Designing a minibinder against CheW

How does a small helical protein grip a surface that offers mostly hydrocarbon? Our site on the purine-binding chemotaxis protein CheW, from a Planctomycetota bacterium, is a patch of loops and strands rich in valine, leucine, isoleucine and proline. These side chains cannot form hydrogen bonds, so a binder has to work with their shapes, the exposed backbone and the occasional polar neighbor.

The target sequence is: MTETTSRICTFRVNGLLLGLKVSDVQEVVKSQHITPVPLAPPIVLGLVNLRGLVLPAVNLKWRIGLQSTENDCGIHVVLRHGTELISLPVDSIEDVVTLDNHRRANPPENLHLSLRDACAAAWDLGNQLLLELDPERLIRQRDSENT

The starting binder, 70 residues long, is: RISLEELFAEYLRRAAEAESEEELERVLREFWEALMERIDPIQAVYWGYNFTMEPEFQEALERLRRRRRR

Predicted complex (target, then binder):
Amino acid sequence: MTETTSRICTFRVNGLLLGLKVSDVQEVVKSQHITPVPLAPPIVLGLVNLRGLVLPAVNLKWRIGLQSTENDCGIHVVLRHGTELISLPVDSIEDVVTLDNHRRANPPENLHLSLRDACAAAWDLGNQLLLELDPERLIRQRDSENT
Amino acid sequence: RISLEELFAEYLRRAAEAESEEELERVLREFWEALMERIDPIQAVYWGYNFTMEPEFQEALERLRRRRRR
């Protein structure tokens, strides 16, 4: 049998249902504290200490064009990117879902540009849409990617 | 073009010579901009953090805060 499914770790940010392939997720941590870095660029919220390992916390809301809120509950999805680890603050953790790859679609054309640019795929769950993020695009925004 | 280590040292000297908190902040902002012309923001954050933790930067900040209190 060939692989016909994808396993997606799901979570919410500002009410949006987002996900990452389980293979891209190192772990989920709670009660994480972000150490601010003075005048850091907007994409970076600061640094987190994960069992002695210092890794950046990415401002996911800023990256995908959402309004930042003061509602940091300390829940982070730790993402693997190459040989590095990156922390993504999220509002809540949802289920890991197993999805049929025949249902995998391109991100909707009518999404806000920053959100669409960060997506690898969309999955129709029947009652809501799951947006699968592309780890590489979360970190980098190419000069011409919005055109 | 100078190395990232040389860039760090150059900006650190400017931080040590700053005459106001506003100038120190400007030096830091310019350092961030210079870093991000060379490396992505994820790598830059380590350099920026280390810069602010250098004794020369901390001593400048403390000196300028003391001047403000007088």
């Amino acid at each position: 049998m060939t692989e016909t499914t994808s396993r997606i770790c799901t979570f919410r940010v500002n009410g949006l249902l987002l996900g990452l392939k389980v293979s891209d997720v190192q772990e989920v941590v709670k009660s994480q504290h972000i150490t601010p870095v003075p005048l850091a660029p907007p994409i970076v919220l600061g640094l987190v200490n994960l069992r002695g390992l210092v890794l950046p916390a990415v401002n996911l809301k800023w990256r995908i064009g959402l309004q930042s809120t003061e509602n940091d509950c300390g829940i982070h999805v730790v993402l693997r990117h190459g040989t590095e680890l990156i922390s993504l603050p999220v509002d809540s953790i949802e289920d890991v879902v197993t999805l049929d790859n025949h249902r995998r679609a391109n991100p909707p054309e009518n999404l806000h540009l920053s959100l669409r640019d960060a997506c690898a795929a969309a999955w129709d769950l029947g009652n809501q849409l799951l947006l699968e993020l592309d780890p590489e695009r979360l970190i980098r925004q190419r000069d011409s990617e919005n055109t | 073009r100078i190395s990232l280590e040389e860039l760090f040292a150059e900006y650190l000297r400017r931080a040590a010579e700053a005459e106001s908190e506003e100038e120190l902040e400007r030096v830091l902002r310019e350092f961030w901009e210079a870093l991000m012309e060379r490396i992505d923001p994820i790598q830059a954050v380590y350099w920026g953090y280390n810069f602010t933790m250098e004794p020369e930067f901390q001593e400048a900040l403390e000196r300028l805060r003391r001047r403000r209190r007088r």

Every structure and binding outcome here is a computer prediction, with nothing measured at the bench.

The binder's second helix lies against the target loop from Val37 to Pro41, while its third helix reaches across to the strands bearing Leu47, Val54 and Pro56. Each mutant is made from, and compared with, the best design so far, which we call the template.

We begin with Pro41Leu. The binder's own Pro41 opens the third helix and touches target Ile43. The calculation disfavors this mutant. Leucine keeps that contact and adds target Val44 and Ile139, but neighboring contacts shift, and binder Val45 loses target Val37. Proline's rigid ring may set up the helix in a way that extra surface cannot replace.

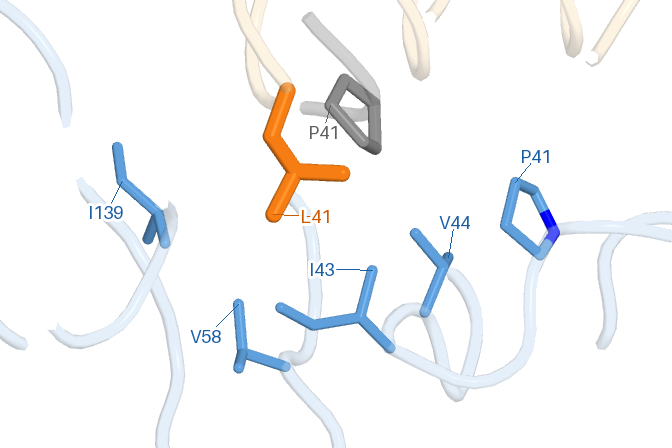
Pro41Leu is shown near target Ile43, Val44 and Ile139, with the old side chain gray, the new one orange and the target's residues blue. Throughout, dashed lines are the polar contacts of just the one model drawn; only those that persist from model to model count as bonds in the text.

Next, Pro41Lys comes with Tyr46Arg. The proline touches target Ile43, while the tyrosine rests on target Val54 and Pro56 and hydrogen-bonds to the Val54 backbone. The pair is strongly disfavored. Lysine still meets Ile43 and arginine keeps the backbone bond, but the ring's packing is gone, as is a hydrogen bond from binder Gln43 to target Glu84. Charged groups probably suit this oily surface poorly.

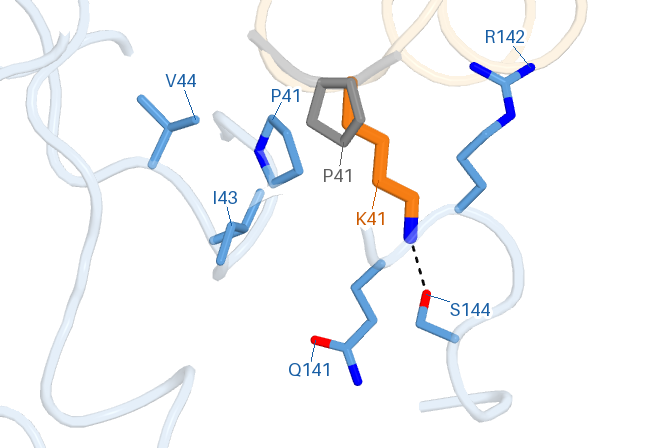
Pro41Lys is shown with target residues including Pro41, Ile43 and Val44.

Tyr46His with Tyr49Leu replaces the tyrosine on target Val54 and Pro56 and the one on target Val37 and Leu47. The calculation strongly disfavors this mutant and cannot place it reliably on the target. Shrinking both side chains may remove too much packing, though we cannot separate their effects.

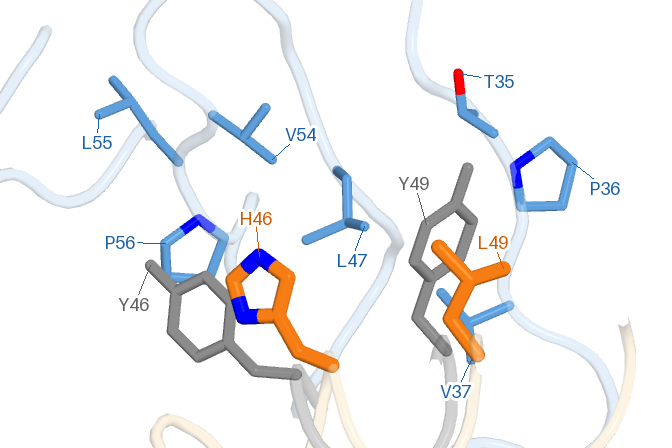
Tyr46His and Tyr49Leu appear with target Val37, Leu47, Val54 and Pro56.

On the second helix we have Glu25Gln and Leu28Phe. Both original residues touch target Leu39, and the leucine also meets target Pro38. This combination is disfavored by a wide margin. The new side chains touch the same partners as the old, so the contacts leave the result unexplained.

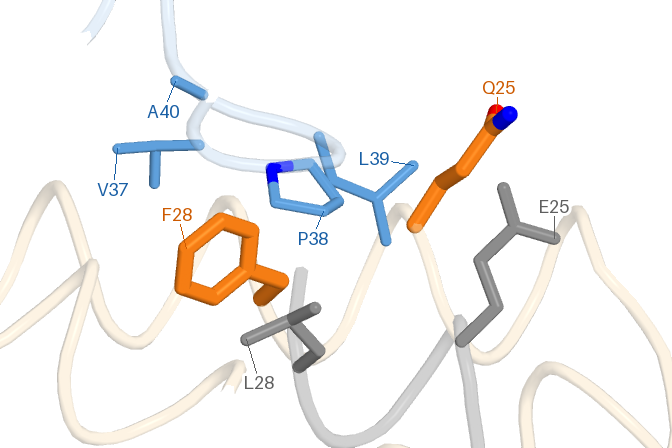
Leu28Phe and Glu25Gln are drawn beside the target loop from Val37 to Ala40.

Now take Trp32Phe with Ile42Arg. The tryptophan lies along target Val37, Leu39, Ala40 and Pro41 and hydrogen-bonds to the backbone of Pro38 and Leu39; the isoleucine touches target Pro56 and Ile139. The mutant is heavily disfavored, and no dependable bound structure emerges. Phenylalanine lacks the indole NH donor, and arginine brings charge into a nonpolar spot, so either could be responsible.

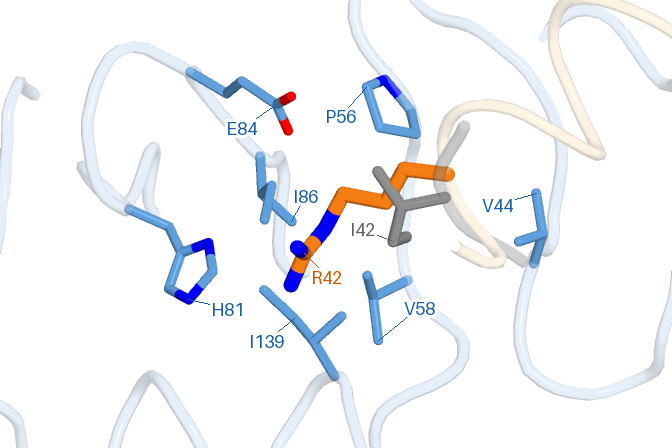
Ile42Arg, laid onto the template's pose, is shown with target Pro56, Glu84, Ile86 and Ile139.

Glu25Gln returns, paired with Pro41Glu, at positions touching target Leu39 and Ile43 respectively. The calculation strongly disfavors the pair and leaves its placement uncertain. Losing proline and putting a carboxylate beside hydrocarbon is a plausible cause, but Glu25Gln may contribute.

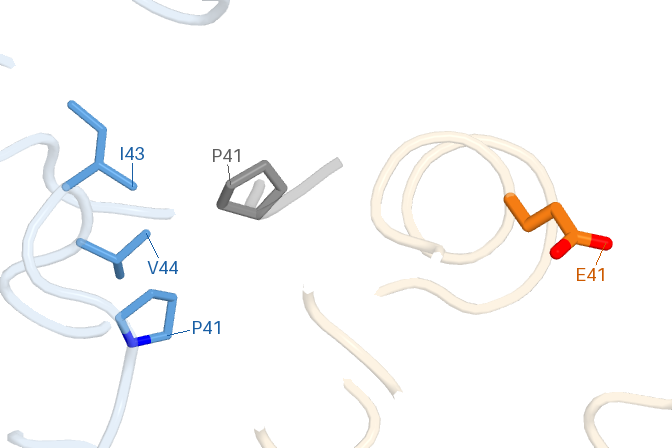
Pro41Glu is overlaid on the template's pose near target Pro41, Ile43 and Val44.

Gln43Val replaces the third-helix glutamine that hydrogen-bonds to target Glu84. This change is favored by the calculation, and the mutant becomes the template. Valine makes no lasting contact with the target, so new packing does not explain the gain. Perhaps the hydrogen bond never repaid the cost of ordering a flexible side chain and stripping away its water.

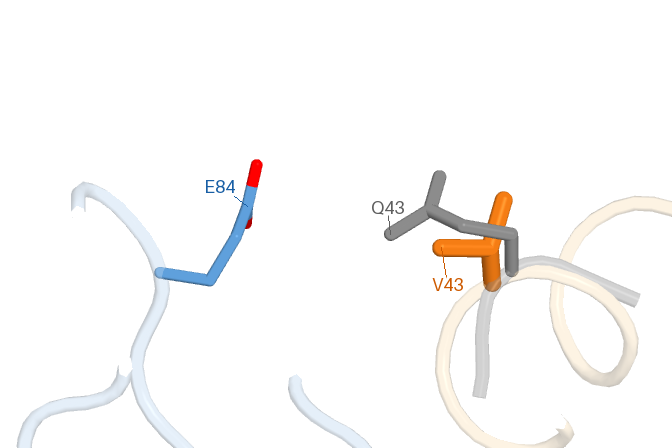
Gln43Val is shown with target Glu84.

Pro41Val puts a branched side chain in place of the binder proline against target Ile43. It is disfavored. Valine touches target Pro41 as well as Ile43, but binder Arg29 loses target Leu39, and binder Tyr46 loses target Leu47. As with leucine, contacts are lost elsewhere, suggesting that proline helps position the wider interface.

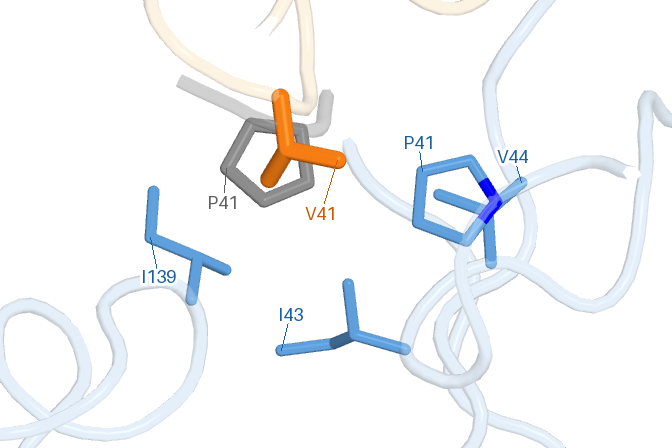
Pro41Val appears with target Pro41, Ile43, Val44 and Ile139.

Consider Asp40Pro with Tyr46Phe. The aspartate sits in a binder loop without a steady partner; the tyrosine, in this template, touches target Leu47, Val54 and Pro56 and bonds to the Val54 backbone. The calculation is essentially indifferent, so the template stays. Proline finds no partner either, while phenylalanine gives up the hydrogen bond, keeps the packing and adds target Leu55. The hydroxyl appears dispensable.

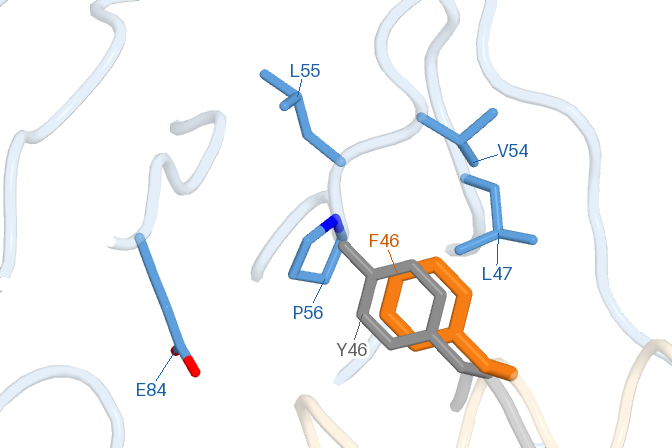
Tyr46Phe is drawn with target Leu47, Val54, Leu55 and Pro56.

Leu28Trp and Ile42Leu alter the leucine on target Pro38 and Leu39 and the isoleucine now touching target Pro56, Ile86 and Ile139. The result is strongly disfavored, with no convincing docked arrangement. Both changes preserve hydrophobic character, so shape is the likelier problem: tryptophan may crowd the loop, or leucine's different branching may fit poorly.

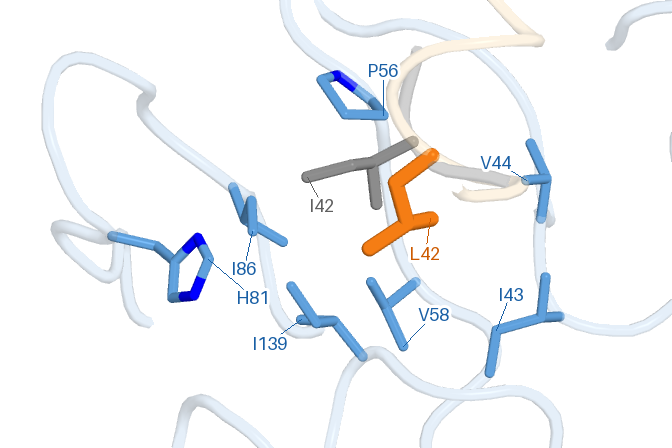
Ile42Leu is shown among target Val44, Pro56, Val58, Ile86 and Ile139.

Leu28Tyr with Trp32Leu changes the leucine against target Pro38 and Leu39 and the tryptophan bonded to their backbone. The calculation disfavors this by a large margin and settles on no reliable complex. Leucine offers neither the indole's broad face nor its hydrogen bond, and a ring one turn away apparently cannot compensate, or does harm itself.

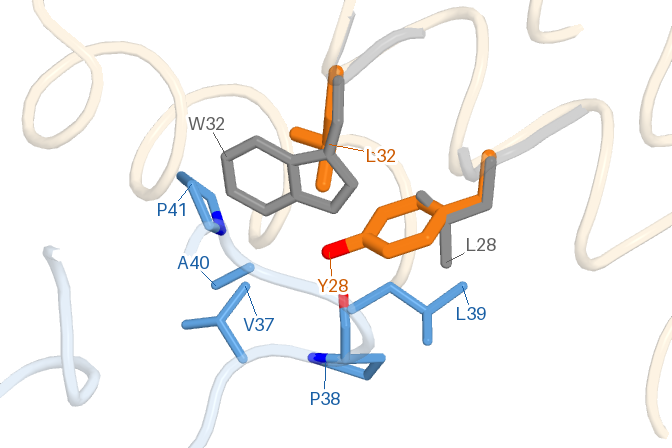
Trp32Leu and Leu28Tyr are laid onto the template's pose beside target Val37 through Pro41.

Next come Ile42Phe and Glu54Ala. The isoleucine meets target Pro56, Ile86 and Ile139, while the glutamate, in a binder loop, has no persistent contact. The calculation favors the pair, and both changes join the template. Phenylalanine spreads across target Ile43, Val44, Pro56, Val58 and Ile139; alanine has no steady partner, and binder Glu25 loses target Leu39. Filling a hydrophobic hollow is the likely benefit, although the alanine's share is unknown.

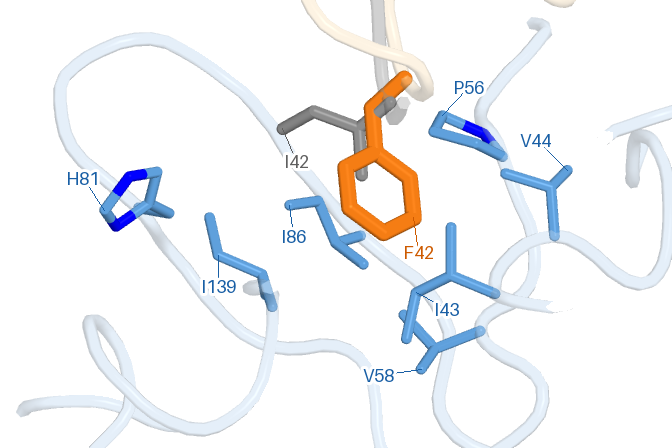
Ile42Phe appears among target Ile43, Val44, Pro56, Val58 and Ile139.

Tyr46His now comes with Gly48Ala. Here the tyrosine touches target Leu47 and Val54 and bonds to the latter's backbone, while the glycine grazes target Val37. This mutant is favored and becomes the template. Histidine retains only the packing against Val54, and alanine still just brushes Val37, so the contacts show no obvious gain. Alanine may stabilize the helix better than glycine. The earlier loss with histidine may therefore reflect Tyr49Leu, though the template has since changed.

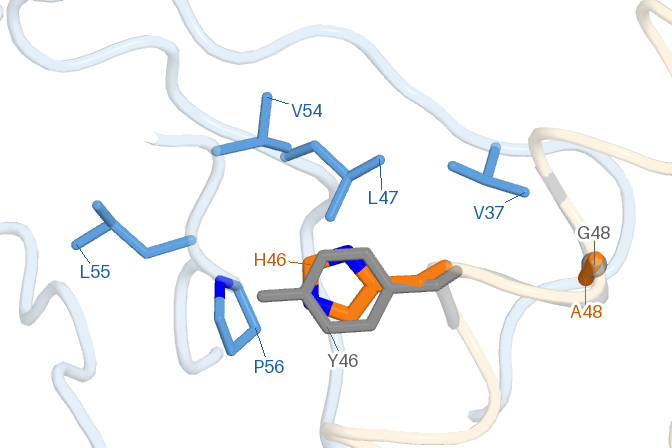
Tyr46His and Gly48Ala are shown with target Val37, Leu47 and Val54.

Met36Leu and Ala48Val replace the methionine on target Pro41 and that alanine skimming target Val37. The mutant comes out about level, and neither change is kept. Leucine holds the Pro41 contact and valine meets Val37 more fully, suggesting that these positions tolerate some variety among nonpolar side chains.

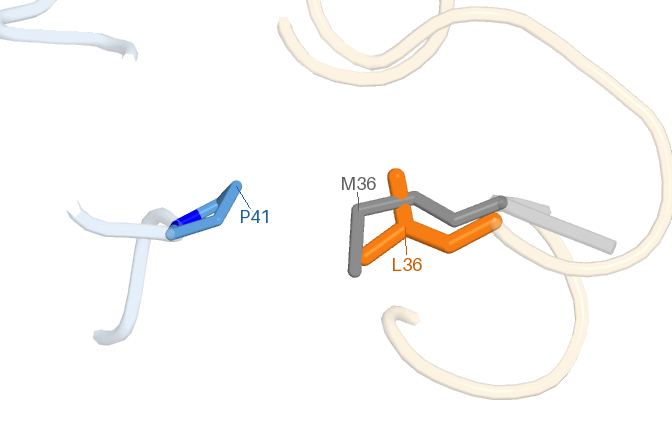
Met36Leu is drawn beside target Pro41.

Glu22Gly and Phe31Tyr both lie in the second helix, where neither original residue touches the target consistently. The calculation shows no real preference, and the template stands. The replacements also lack steady contacts, which probably explains why so little changes.

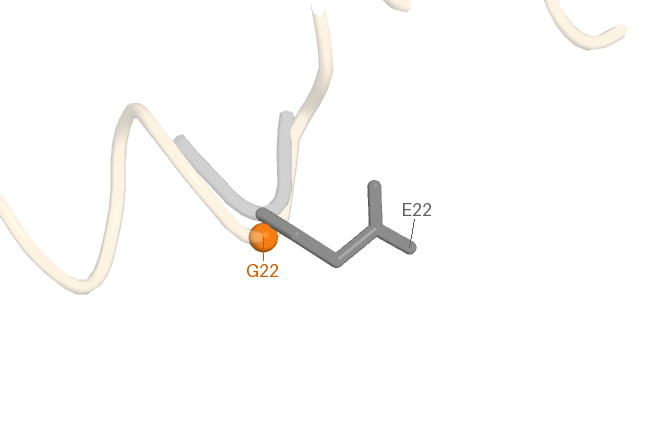
Glu22Gly is shown with no target residue near enough to draw.

Val45Gln and Tyr49Trp change neighbors on the third helix. Both old residues touch target Val37 and Leu47, and the valine also meets Val44. The pair is strongly disfavored. Glutamine loses Val37 while adding target Gly46 and Pro56, and tryptophan adds target Thr35. Burying a polar amide among nonpolar groups may outweigh the added contact, or the larger ring may fit awkwardly.

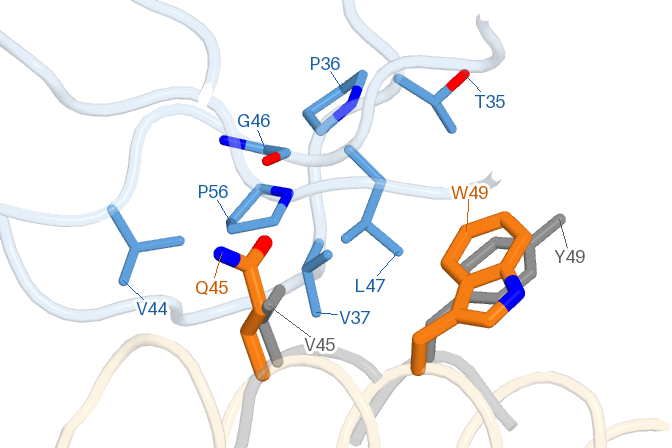
Val45Gln and Tyr49Trp appear with target Thr35, Val37, Val44, Leu47 and Pro56.

The best design overall carries Ile42Phe, Gln43Val, Tyr46His, Gly48Ala and Glu54Ala. The calculation strongly favors it over the start and predicts its interface with confidence.

Its sequence is: RISLEELFAEYLRRAAEAESEEELERVLREFWEALMERIDPFVAVHWAYNFTMAPEFQEALERLRRRRRR

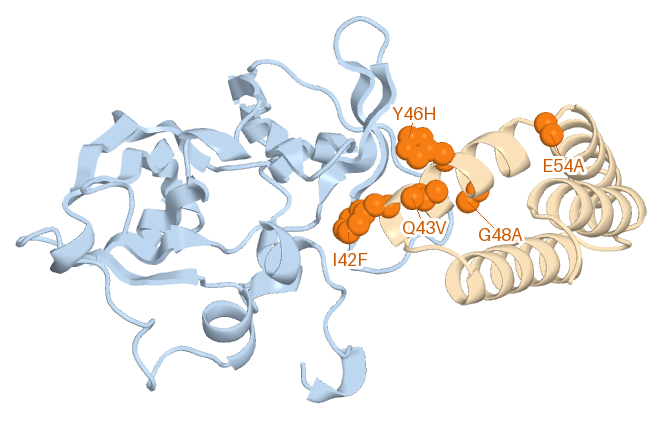
The whole final complex is shown with the target pale blue, the binder pale orange and side chains that differ from the start as orange spheres.

So what does this target want? Along its Val37 to Pro41 loop, the predictions favor a binder with Leu28, a nonpolar residue at position 36, and Trp32, which combines a broad ring with hydrogen bonding to the backbone. Binder Arg29 and Thr52 add contacts along the same loop.

On the binder's third helix, they favor proline at 41, phenylalanine at 42 reaching toward target Val58 and Ile139, and Val45 and Tyr49 covering target Val37 and Leu47. Binder position 46 accepts several kinds of ring against target Val54, apparently without needing a hydrogen bond. Valine is preferred to glutamine at 43, and a small nonpolar residue suits 48.

The predictions argue against replacing the binder's Pro41. With less certainty, because those changes came in pairs, they also argue against bulky rings at 28, smaller residues at 32, leucine or tryptophan at 49, and charged or amide side chains at 42, 45 or 46. What they favor is nonpolar surface of matching shape, since simply touching more of the target does not reliably improve predicted binding.